# Nanobody swaps against a RelE/ParE family toxin

The target is a type II toxin-antitoxin system RelE/ParE family toxin from Gammaproteobacteria: MIMPRVFRTRSFNRSMRRTTLSDAALYRSVREMEAGLVDADLGGGIFKKRVALPGRGKRGSVRIIVATQRGGHRFFLFGYEKNERAAITNAERDALQLYASEFLRMSTAQLNRAVEYGDLQEIGHDEDP

The starting nanobody, numbered sequentially along its chain: QVQLQESGGGLVQAGGSLTLSCAVSGLTYRVKAMGWFRQAPGKEREFVAAINLGDGSTYYTDSVKGRFTISRDNAKNTVFLQMNSLKPEDTAVYYCAAARFNVRSPENFTILAEYWGQGTQVTVSS

Co-folded model of the target and the binder:
Amino acid sequence: MIMPRVFRTRSFNRSMRRTTLSDAALYRSVREMEAGLVDADLGGGIFKKRVALPGRGKRGSVRIIVATQRGGHRFFLFGYEKNERAAITNAERDALQLYASEFLRMSTAQLNRAVEYGDLQEIGHDEDP
Amino acid sequence: QVQLQESGGGLVQAGGSLTLSCAVSGLTYRVKAMGWFRQAPGKEREFVAAINLGDGSTYYTDSVKGRFTISRDNAKNTVFLQMNSLKPEDTAVYYCAAARFNVRSPENFTILAEYWGQGTQVTVSS
């Protein structure tokens, strides 16, 4: 059983501020990714994943960019709705890889401090029934 | 936390000028890039300008090129936006933002800007 810690970054929260994505929906996407369900490997430990919006079925979805090391923690870095763009640009990919590298090299103590300082928001900290 | 404080907003006639300032303070990370976004009523927030504090390189959205200039005062961790030839379309709340990384594009800054000010109103009357 993998017990990953899952985090929202400040940039993710900003990019998704007008889109309702519950912590439960995000945590479910982590479980799907653990099962190998990703839309693209973007390099540098970041992956693209589709997440369905509530009440919109499979066609109403957002794309999220998630940083992870295998078997490790998950960091939601950025998100966009399908109707905003088809893909991220090379400049955006470069920025996301740099952003991811900051989090992927953090120790447990550094992660705890990042949450305390508000640089990360941990989700799924309390196990759901 | 990193804190950003904007100042210099106000009311100005079309064709006029304003200078916005943004000071960074707090107990957080070394800031590497700063810049400005704006949001007009009922519209999405949009990138305006950014500057890398180290080498001084700058980026602008097309609609402000030649009219707006971003600059820095590294001694005080302050960034300025000189806005000339203002148009009614420039009316918006202007937000200062900061990133912990050097940036290479407007898209880069948009993703990396983690810290934000409260905004300052700029109103350009015709």

All structures and outcomes here are computed, and none is measured in a laboratory.

## E114G

What happens when Glu114 in the binder's CDR3 loop becomes glycine?

Prediction: Binding is far weaker than for the starting sequence, which remains the working design. Glu114 lies against target Arg10 and Tyr99, hydrogen-bonding to Tyr99 and, through the backbone, to Arg10. The mutant cannot be placed reliably, probably because glycine removes the side-chain contacts and loosens the loop.

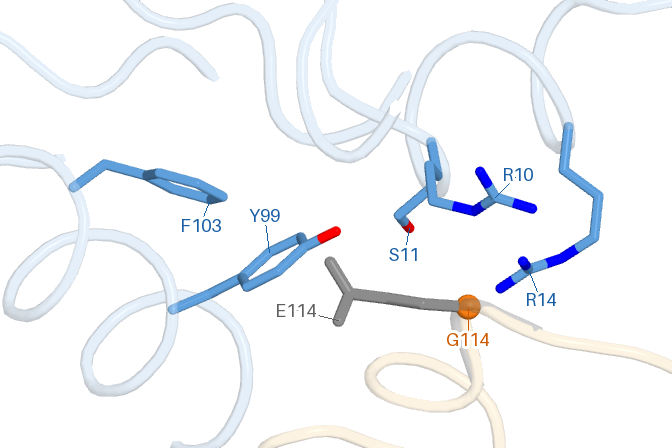
E114G (old side chain gray, new orange) with target Arg10, Arg14 and Tyr99 (blue). Throughout, dashed lines are the polar contacts of just the one model drawn; some don't hold up in repeat predictions, and the text doesn't count them.

## N102R

Does arginine at CDR3 position 102 make a difference?

Prediction: Computed binding hardly moves, and the swap is not kept. Asn102 only grazes target Leu98, and arginine finds no lasting partner, so this position seems to contribute little.

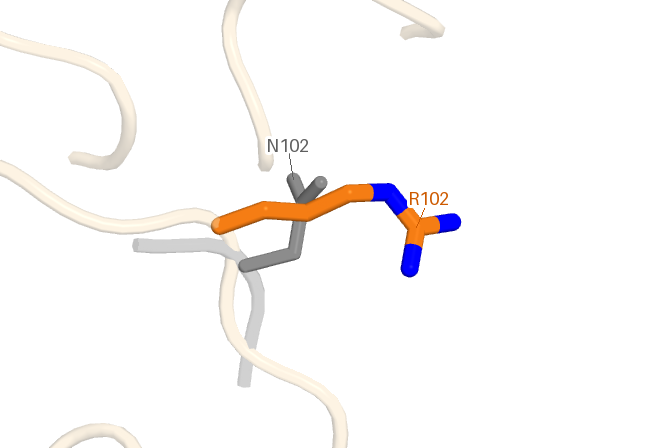
N102R, with no target residue near enough to draw.

## G54S/N108E/T110V

How does one CDR2 swap fare alongside two in CDR3?

Prediction: Binding is stronger, and this mutant becomes the working design. Binder position 54 has no stable target contact either way, and Glu108 rests on target Ala95 as asparagine does. Val110 adds a light touch on target Phe78 and Arg85. These small differences do not reveal which swap helps.

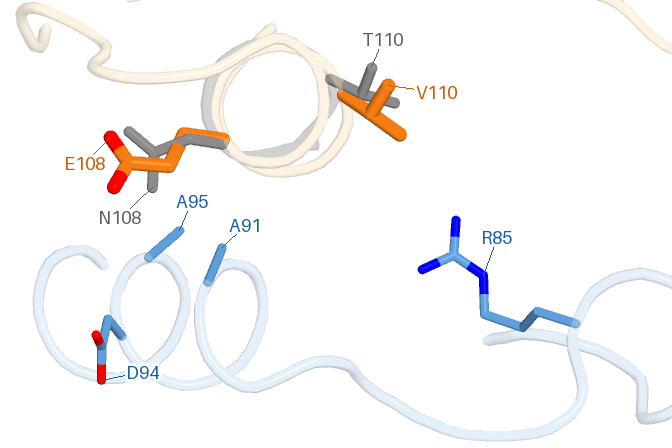
N108E/T110V with target Arg85, Ala91, Asp94 and Ala95.

## I111K

What follows when lysine replaces Ile111 in CDR3?

Prediction: Computed binding drops steeply, so isoleucine stays. It nestles among target Phe78, Glu92, Ala95 and Leu96, with a backbone hydrogen bond to Ser11. Lysine leaves the binding mode uncertain, likely because burying a charge in this largely nonpolar patch is costly.

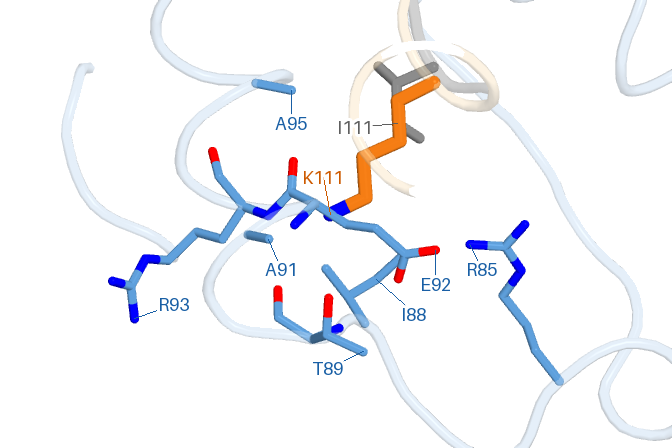
I111K overlaid on the earlier pose, with target Arg85, Glu92 and Ala95.

## I111N

How does uncharged asparagine do at the same position?

Prediction: Binding is again much weaker, and the swap is dropped. No dependable complex emerges. Since a neutral polar residue also fares badly, the patch around target Phe78 and Leu96 appears to need isoleucine's hydrophobic bulk.

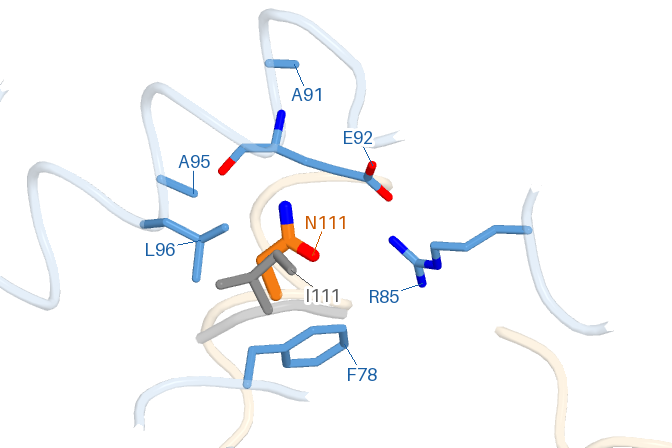
I111N overlaid on the earlier pose, with target Phe78, Ala95 and Leu96.

## E107D

What does shortening the acid at CDR3 position 107 do?

Prediction: Computed binding goes up, and Asp107 joins the working design. Glutamate rests only on target Glu92, whereas aspartate also meets Ala91 and hydrogen-bonds to Thr89. The shorter chain seems to position its carboxylate well enough to outweigh repulsion from Glu92.

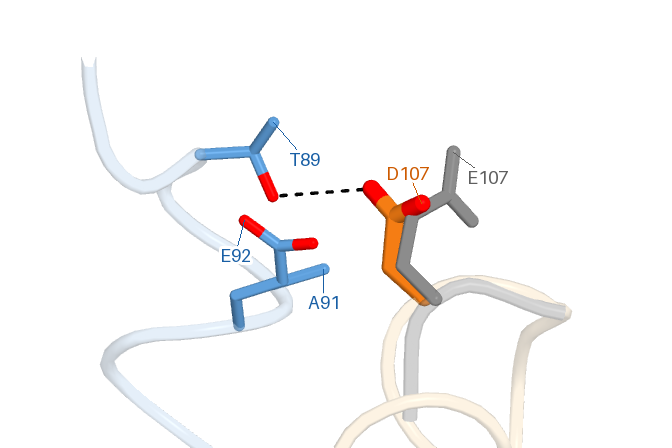
E107D with target Thr89, Ala91 and Glu92.

## S105D

What about aspartate in place of Ser105 in CDR3?

Prediction: Binding weakens, so serine is retained. Both residues merely brush target Ala91, leaving the loss unexplained by contacts. Extra negative charge near an acidic stretch of the target is one possible cause.

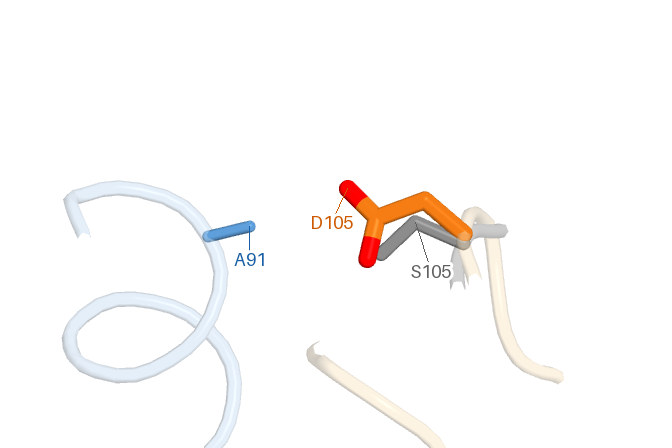
S105D with target Ala91.

## R100L

How does leucine compare with Arg100 in CDR3?

Prediction: The mutant binds far more weakly and is set aside. Arg100 forms a salt bridge with target Glu102, while leucine holds no lasting contact. That charge pair is probably a major anchor.

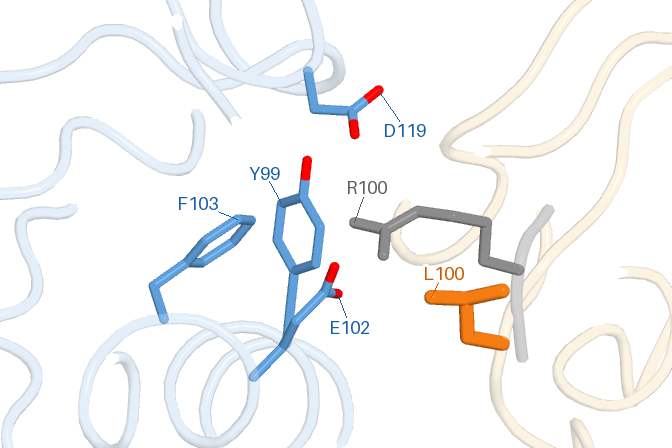
R100L with target Tyr99, Glu102 and Phe103.

## R104N/D107Y/L112D

What is the combined effect of these CDR3 swaps?

Prediction: Computed binding falls sharply, and none is kept. The mutant has no trustworthy placement. Binder Arg104 has no regular target partner, but the other swaps remove the aspartate bonded to target Thr89 and put a charge where leucine meets Ala95 and Tyr99. Either could hurt, and their effects cannot be separated.

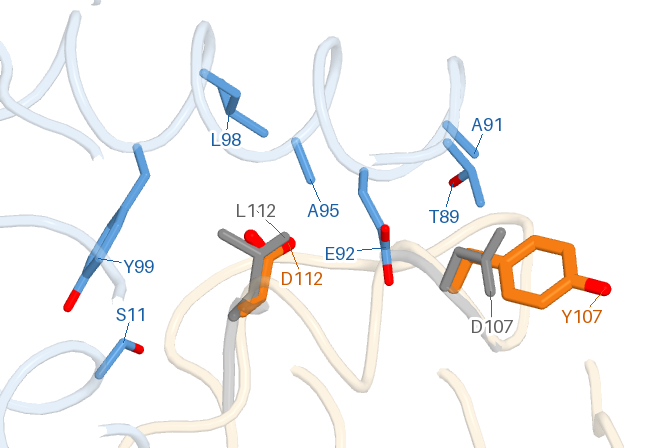
D107Y/L112D overlaid on the earlier pose, with target Thr89, Glu92, Ala95 and Tyr99.

## I111T/L112Y/A113G

What happens when three consecutive CDR3 residues change?

Prediction: Binding is much weaker, leaving the working design unchanged. How the mutant docks is unclear. Threonine shrinks the hydrophobic side chain facing target Phe78 and Leu96, tyrosine may crowd Ala95 and Tyr99, and glycine replaces an alanine that skims Ser11. The result fits the earlier sensitivity of binder position 111 without isolating it.

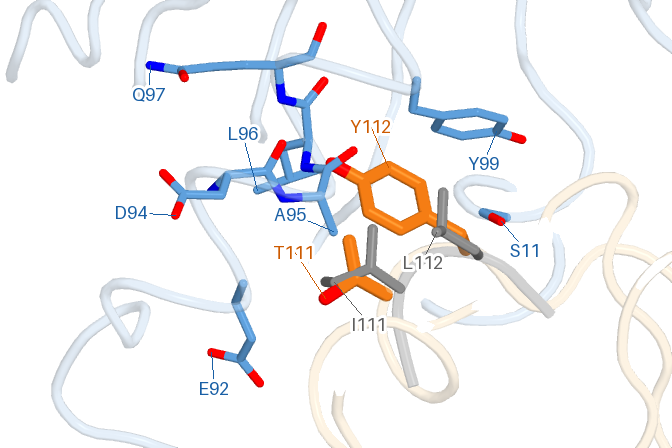
I111T/L112Y overlaid on the earlier pose, with target Ala95, Leu96 and Tyr99.

## D107S

How does serine compare with the binder's Asp107?

Prediction: Computed binding goes down, and aspartate stays. Serine removes the like-charge pairing with target Glu92, but it loses the Thr89 hydrogen bond and scarcely reaches Ala91 or Glu92. Those contacts apparently matter more than the repulsion.

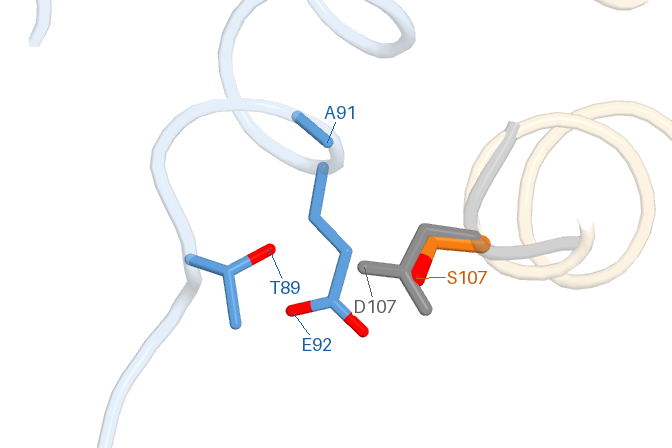
D107S with target Thr89, Ala91 and Glu92.

## E108Y

What does an aromatic ring do at CDR3 position 108?

Prediction: Binding strengthens, and Tyr108 enters the working design. Glutamate contacts only target Ala95, while tyrosine spreads across Ala91, Asp94 and Ala95. Small alanines plausibly leave room for a ring on this helix, and shedding a negative charge near Asp94 may also help.

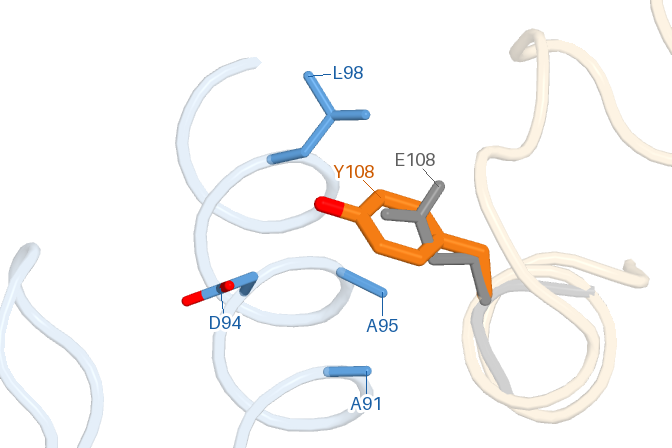
E108Y with target Ala91, Asp94, Ala95 and Leu98.

## R30T/F101Y/Y108H

How does a CDR1 swap combine with two ring swaps in CDR3?

Prediction: Weaker binding results, and the mutant is dropped. Thr30 loses arginine's salt bridge to target Asp119, and His108 no longer reaches target Asp94. Tyr101 keeps phenylalanine's contacts with target Leu98, Tyr99 and Glu102. The backbone hydrogen bond between binder Glu114 and target Arg10 also disappears. No single swap can be blamed.

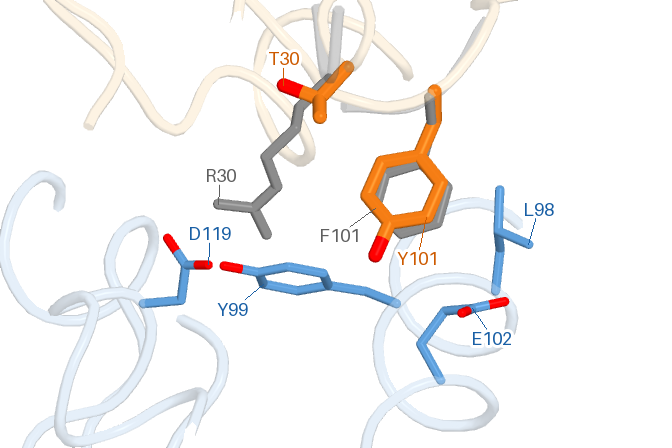
R30T/F101Y with target Leu98, Tyr99, Glu102 and Asp119.

## D107I

What if binder position 107 is hydrophobic?

Prediction: Computed binding declines, so Asp107 remains. Isoleucine still lies against target Ala91 and Glu92 but cannot hydrogen-bond to Thr89. Elsewhere, binder Leu27 gains contact with target Tyr117, while binder Leu112 loses target Ala95. Of the residues tried alone here, only aspartate makes the Thr89 bond, which likely explains its advantage.

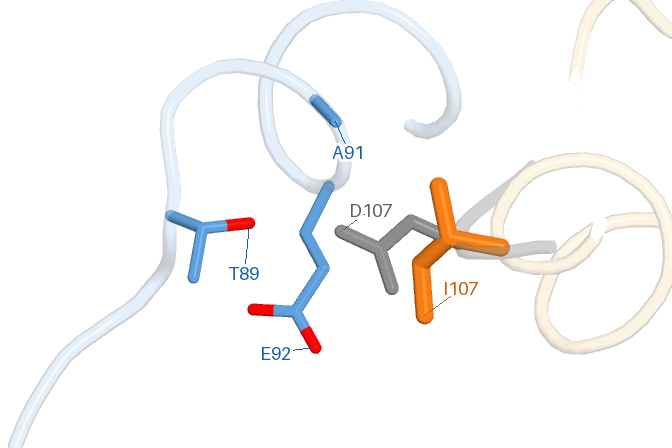
D107I with target Thr89, Ala91 and Glu92.

## R30S

What does changing only Arg30 in CDR1 do?

Prediction: Binding stays about level, and the working design keeps arginine. Serine loses the salt bridge to target Asp119, and binder Glu114 loses its backbone hydrogen bond to target Arg10. Both bonds therefore look dispensable, suggesting that R30T/F101Y/Y108H suffers more from its ring swaps.

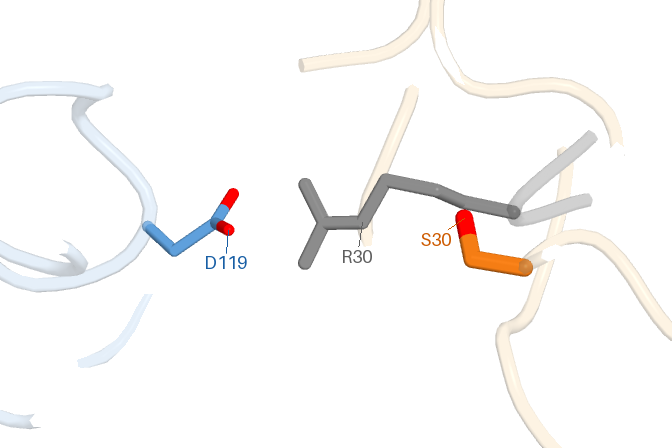
R30S with target Asp119.

## R30P/R100L/V110I

How do these swaps across CDR1 and CDR3 fare together?

Prediction: Computed binding plunges, and all three are discarded. The mutant settles into no reliable arrangement. The arginines that pair with target Asp119 and Glu102 are both gone, and binder position 110, at the edge of the interface, grows slightly. R100L alone causes a large loss, so it may be enough to explain this one.

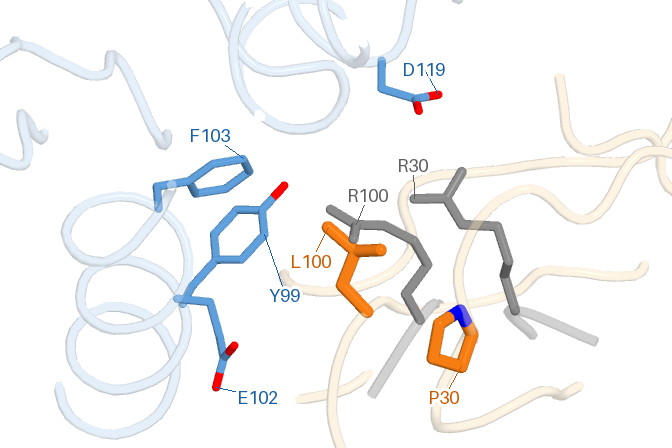
R30P/R100L with target Tyr99, Glu102 and Asp119.

## L112V

What happens when Leu112 in CDR3 becomes valine?

Prediction: Binding is far weaker, so leucine is kept. It sits against target Ala95 and Tyr99, whereas valine only skims Ser11 and Ala95. Hydrophobicity alone seems insufficient without the length to reach Tyr99.

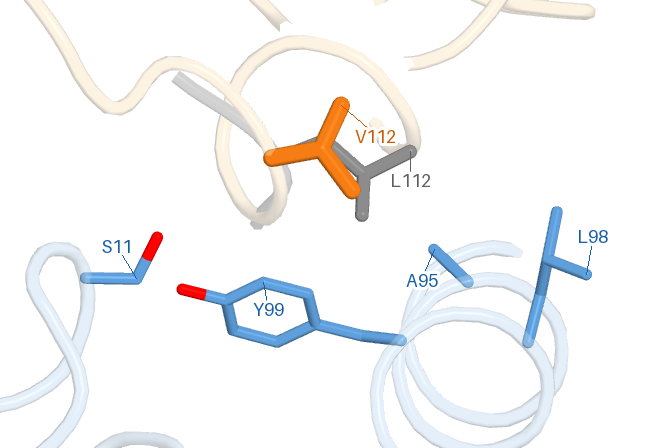
L112V with target Ser11, Ala95, Leu98 and Tyr99.

## What this target wants from a binder

The best design carries G54S/E107D/N108Y/T110V, with a confidently modelled interface and far stronger predicted binding than the start.

Its sequence is: QVQLQESGGGLVQAGGSLTLSCAVSGLTYRVKAMGWFRQAPGKEREFVAAINLSDGSTYYTDSVKGRFTISRDNAKNTVFLQMNSLKPEDTAVYYCAAARFNVRSPDYFVILAEYWGQGTQVTVSS

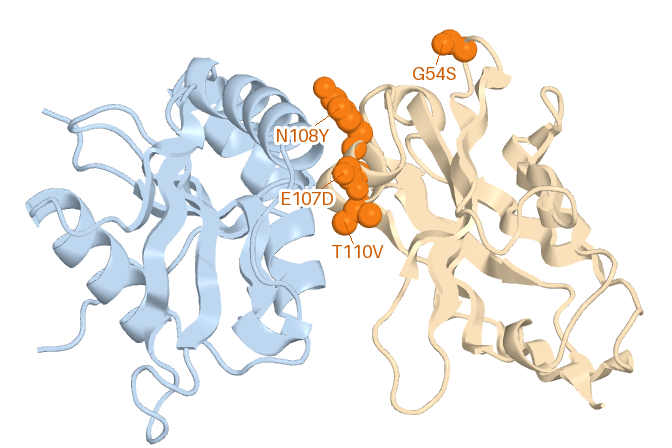
The final complex, target pale blue and binder pale orange, with changed side chains as orange spheres.

The predictions favor a CDR3 that fits closely along the target helix running from Ala91 to Phe103. At its core, binder Ile111 supplies hydrophobic bulk against target Phe78, Ala95 and Leu96, and binder Leu112 reaches target Tyr99. Binder Phe101 and Trp116 add aromatic packing on target Leu98 and Arg14 respectively, though neither is tested alone.

Around that core, the predictions favor a positive charge at binder position 100 for target Glu102, and glutamate at 114 against target Arg10 and Tyr99. They also favor a short acid at 107 to hydrogen-bond with target Thr89, and tyrosine at 108 to cover target Ala91, Asp94 and Ala95. Binder positions 30 and 102 tolerate the single swaps tried.

The changes to avoid, by these predictions, are polar or charged residues at binder position 111, a shorter side chain at 112, glycine at 114, aspartate at 105, and loss of either the Glu102 salt bridge or the Thr89 hydrogen bond.